Designing a minibinder against hydrogenase 2 maturation protease

The starting design is a 67-residue minibinder that lays two helices and an N-terminal loop against hydrogenase 2 maturation protease.

The target sequence: MKRYNGTLILGIGNYLMGDEGIGVHVARVLEEEELPDGVDVLDGGTGGFYLLEYFELYKHVILVDATLDGNAPGTIRLIKPRFAADFPPAMSTHDIGLKDLVSALQVLGKMPEIDLFVVSIESVQQQGIELTAKIASVVPDIIKEIKCLLHLNDEILAEPPFGNLVNMP

The starting binder: QRLPSPEGNRARLRRHVRRTIRQLQARYREVIAELEAQGGTDPDGIALAELTASLITKLRRFLAENP

The binder's loop runs beside the target strand containing V41. Its first helix follows the target surface from Y50 to E56 and reaches L108, while its second lies across target F49 and the helix bearing D100, A104 and V107. All structures and outcomes here are computed rather than measured, so real binding may differ.

1. Binder F62, in the second helix, rests against target F49 and I96. What happens when F62Y adds a hydroxyl to the ring? The design is predicted to bind worse. The tyrosine finds no steady contact, and binder P4 loses its backbone hydrogen bond to target Y54. In this pose, the polar hydroxyl may be hard to accommodate among hydrophobic neighbours.

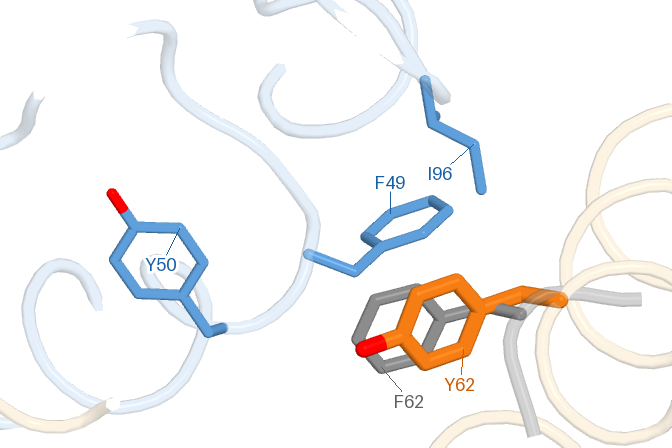
F62Y beside target F49, Y50 and I96, with the old side chain in gray, the new one in orange and target residues in blue. Dashes in these pictures mark polar contacts in a single prediction; only those that persist from model to model count as bonds in the text.

2. Binder L55, also in the second helix, sits against target D100, S103 and A104. How does L55M, a swap between hydrophobic residues, fare? Predicted binding is far worse, and the binder can no longer be placed reliably. Leucine's compact, branched shape probably fits this surface in a way that the longer methionine cannot.

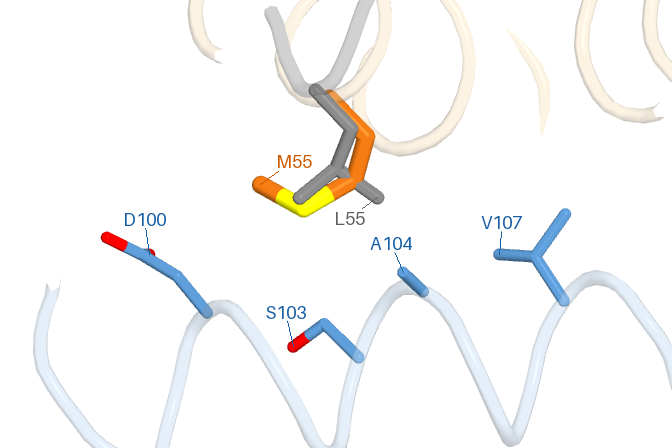
L55M with target D100, S103, A104 and V107.

3. In the first helix, binder Q23 touches target L108 and hydrogen-bonds to K110. What does Q23I do? It is predicted to bind about as well, so the starting design stays. Isoleucine keeps the L108 contact but gives up the hydrogen bond, while binder T20 now reaches L108 too. Added hydrophobic contact may offset the polar loss.

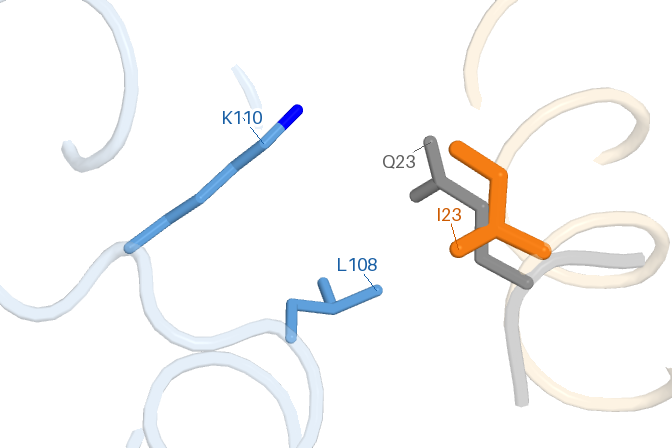
Q23I with target L108 and K110.

4. Binder P4, in the loop, makes a backbone hydrogen bond to target Y54. What follows from P4M? The variant is predicted to bind worse. Methionine makes no lasting contact, binder L3 leaves target D40 and Y54, and binder P6 leaves target Y50. Proline's rigid ring may help hold its neighbours in position.

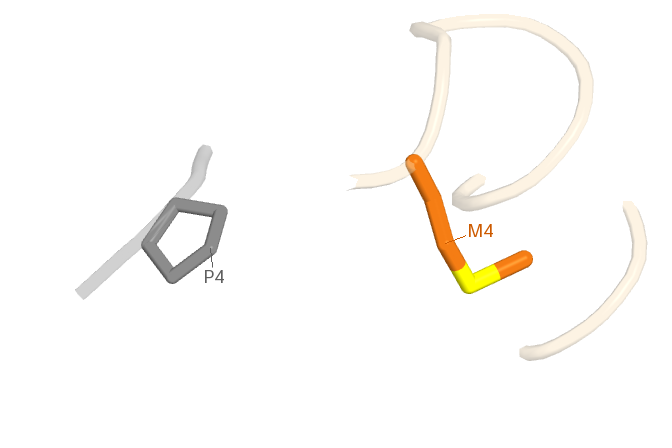
P4M, with the old binder overlaid on the new pose and no target residue near enough to draw.

5. And if that proline, with its bond to target Y54, gives way to a small polar residue in P4N? Predicted binding is again worse. Asparagine finds no steady partner, and the same neighbouring contacts disappear. Such unlike replacements giving the same result suggests that losing proline is what matters.

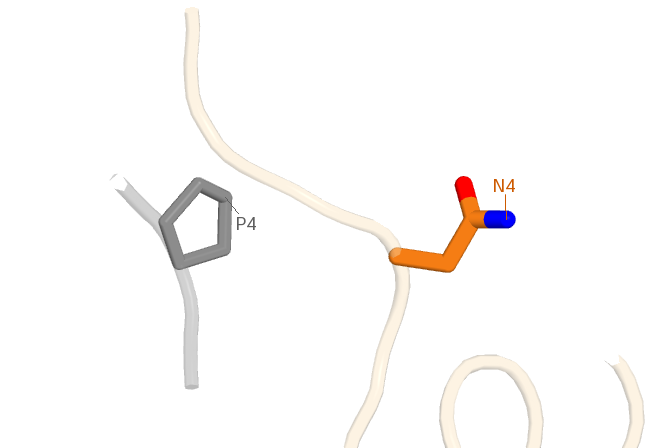
P4N, with the old binder overlaid on the new pose and no target residue within drawing range.

6. Binder T20, in the first helix, lies against target L52. How does the interface respond to T20K? This swap is predicted to bind far worse, with no dependable bound arrangement. A long, charged side chain is probably hard to fit where a small one meets leucine.

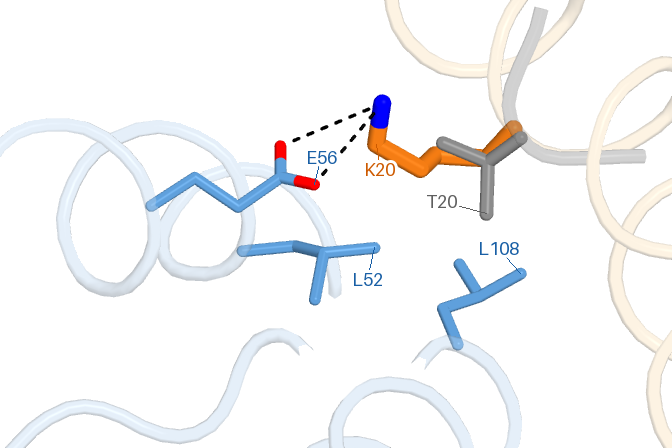
T20K with target L52, E56 and L108.

7. Earlier in that helix, binder R12 forms a salt bridge with target E53. What is the effect of R12E? Binding is expected to be worse. The bridge disappears, as do binder P4's bond to target Y54 and binder F62's contact with target F49. The likely cause is that an attractive charge pair becomes a repulsive one.

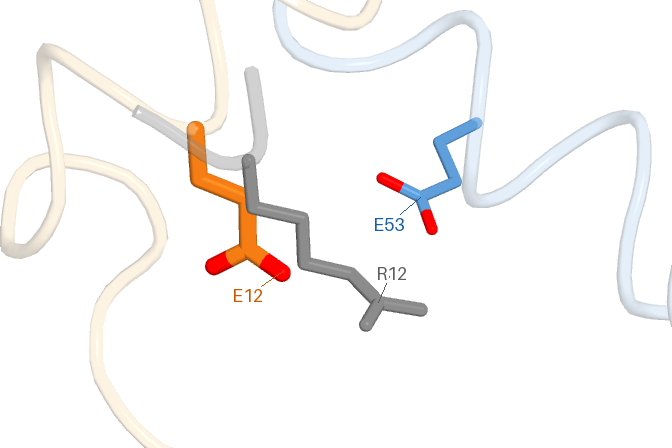
R12E with target E53.

8. Binder L59, in the second helix, leans on target F49. What comes of L59Q? The design is predicted to bind far worse, and its position on the target becomes uncertain. Glutamine is similar in size, but burying its amide against a hydrophobic patch probably costs hydrogen bonds to water without replacing them.

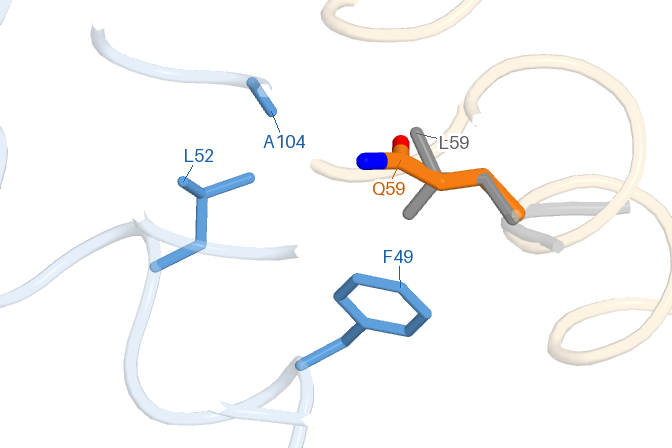
L59Q with target F49, L52 and A104.

9. Binder T52, in the same helix, only grazes target V107. What does T52I bring? It is predicted to bind better and becomes the current lead. Isoleucine settles against V107, although binder L51 loses its own contact there. Exchanging a hydroxyl for more hydrocarbon plausibly gives the valine a better partner.

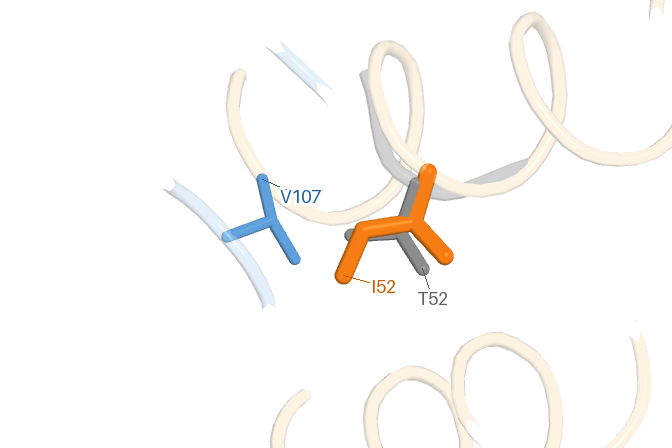
T52I with target V107.

10. With T52I carried forward, consider binder L13, which touches target Y50 from the first helix. What does L13P do? Predicted binding hardly changes, and the swap is not kept. Proline still meets Y50, as binder R10 now does, and the loop gains backbone hydrogen bonds to target V39 and V41. Binder P4, P6 and K58 lose contacts. Proline usually strains a helix, but these rearrangements may balance out.

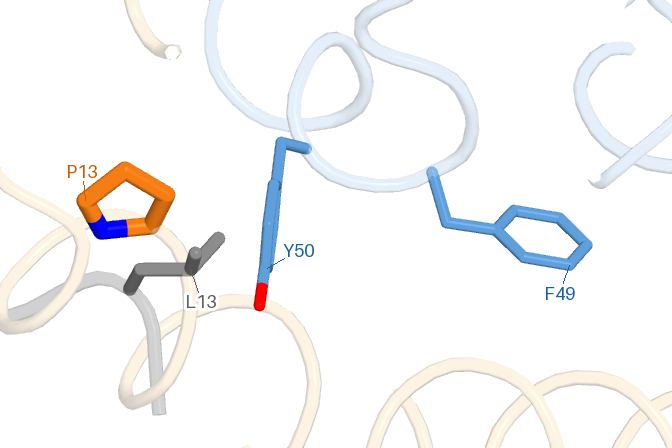
L13P with target F49 and Y50.

11. Back at binder L59, against target F49, how does L59M fare? It is predicted to bind far better, and joins T52I in the current lead. Methionine keeps the F49 contact. Binder Q1 and L3 gain backbone hydrogen bonds to target D40 and V41 respectively, and binder R10 reaches target Y50, while binder L3, P4 and P6 give up other contacts. A flexible side chain that, unlike glutamine, stays nonpolar may let the binder seat better. Similar shifts accompany L13P without benefit, however, so the contacts do not fully explain the gain.

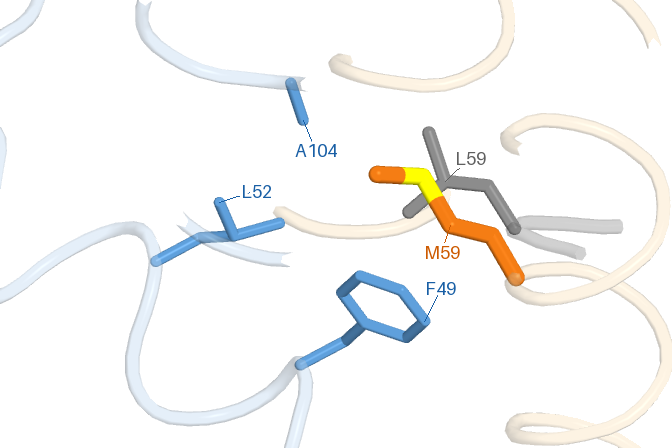
L59M with target F49, L52 and A104.

12. In the current lead, binder F62 covers target G47, G48, F49 and Y50. What does F62Y do in this setting? It is predicted to bind about the same, and phenylalanine stays. Tyrosine holds all those contacts except G47. The ring's surroundings differ from those in the first trial and may now leave room for the hydroxyl.

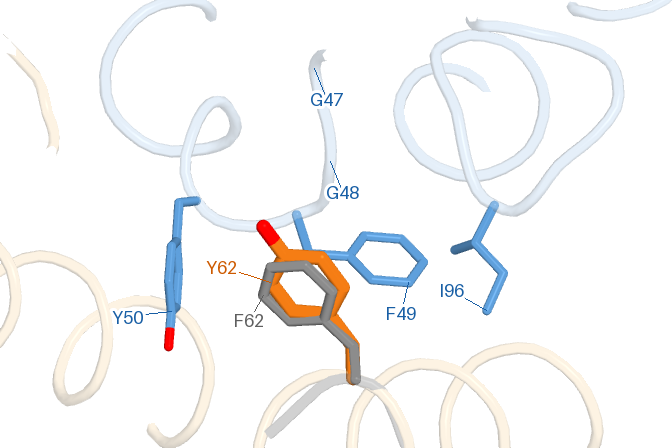
F62Y with target G47, G48, F49, Y50 and I96.

13. Binder T20 still lies against target L52. What if T20F puts an aromatic ring there? Predicted binding is far worse. The ring touches target L52, E56, L105 and L108, and binder R19 forms a salt bridge with target E56 but also nears the like charge of K110. Meanwhile, the recently gained contacts of binder Q1, L3 and R10 vanish. Taken with T20K, this suggests that bulk here disturbs the wider fit, even when it adds local contact.

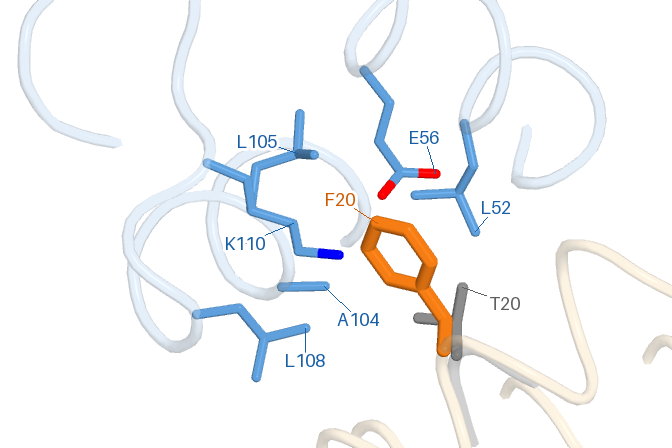
T20F with target L52, E56, A104, L105, L108 and K110.

14. Binder V17, in the first helix, nestles against target F49 and Y50. What does the extra carbon of V17I do? The prediction is essentially unchanged, so valine remains. Isoleucine meets both rings. Binder Q1 and M59 gain contacts while binder R14, F62 and N66 lose some, apparently an even trade.

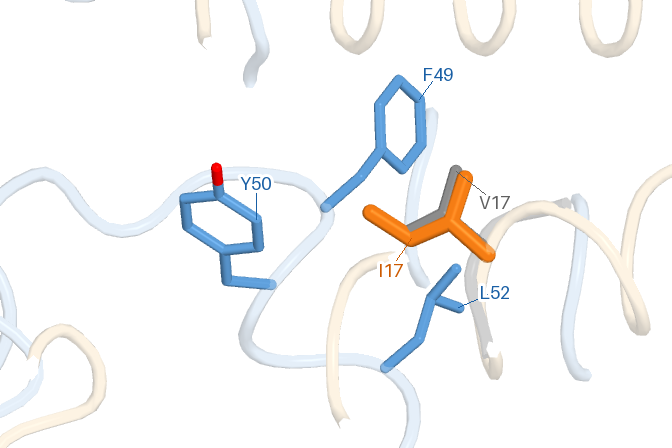
V17I with target F49, Y50 and L52.

15. Binder E7, near the start of the first helix, has no steady partner on the target. What happens with E7A? The variant is predicted to bind much as the current lead does and is set aside. Alanine also stays clear of the target, and binder Q1 loses its bond to target D40. The charge here seems to matter little.

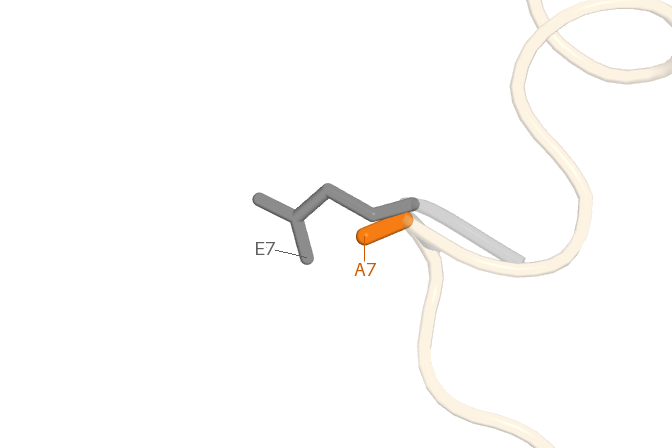
E7A, with no target residue close enough to show.

16. Binder A11, a turn further along, likewise makes no lasting target contact. What about A11P? Expected binding stays level, and the current lead stands. The proline does not engage the target, though binder Q1 adds a backbone bond to target V39 and binder P6 meets target L42 and Y54. Why these additions bring no gain is unclear, though helix strain may offset them.

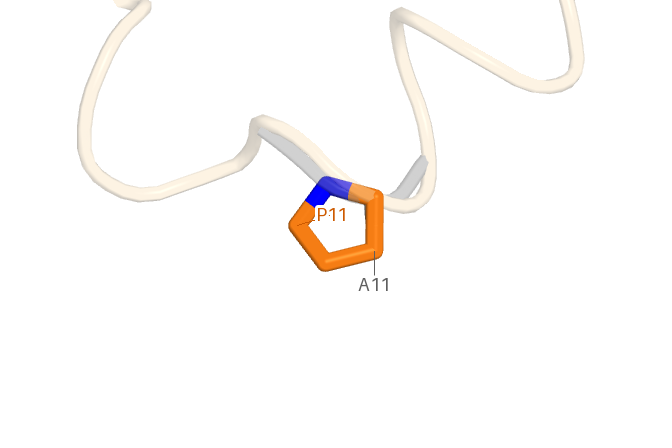
A11P, with no target residue near enough to appear.

17. Return to binder V17, against target F49 and Y50. What does the smaller side chain of V17A do? The design is predicted to bind far worse. Alanine holds neither ring, the binder shifts, and binder Q1, R10 and L13 lose contacts with target D40, Y50 and Y54 respectively. Since isoleucine is tolerated, this position probably needs at least valine's hydrophobic bulk.

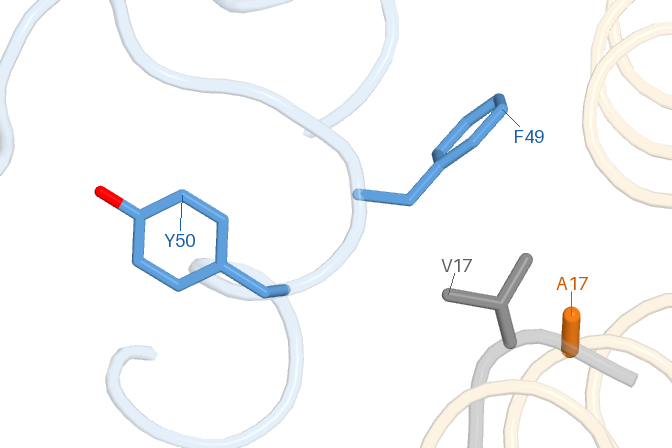
V17A with target F49 and Y50.

The best design overall comes from trial 11. It carries T52I and L59M, has a confidently modelled interface, and is predicted to bind far better than the start.

Its sequence: QRLPSPEGNRARLRRHVRRTIRQLQARYREVIAELEAQGGTDPDGIALAELIASLITKMRRFLAENP

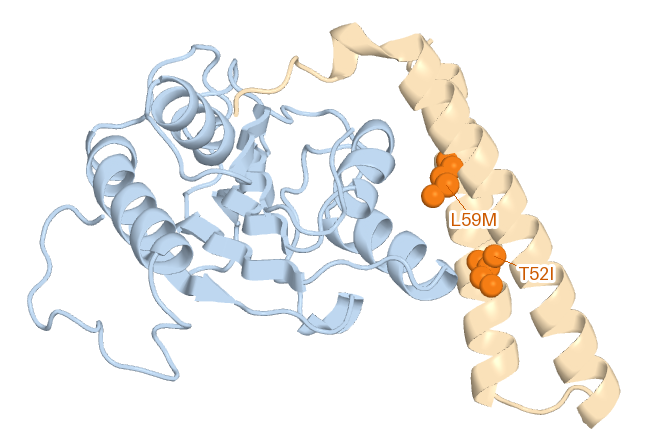
The final complex, with the target in pale blue, the binder in pale orange and the side chains changed by T52I and L59M as orange spheres.

What, then, does this target want? The predictions favor well-fitted hydrophobic cover over target F49 and Y50: valine or isoleucine at binder position 17, methionine at 59 and an aromatic ring at 62, where phenylalanine is the safer choice. Along the target helix from D100 to V107, they favor leucine at binder position 55 and isoleucine at 52. Around this core, they prefer a small residue such as threonine at binder position 20, arginine at 12 facing target E53, and proline at 4 in the loop that pairs with the target's strand.

The swaps to avoid, by the same predictions, put bulk at binder position 20, a polar amide at 59, a negative charge at 12, too small a side chain at 17 or a more flexible residue at 4. Hydrophobic character alone is not enough: methionine brings a large predicted gain at 59 and a large predicted loss just one turn away at 55.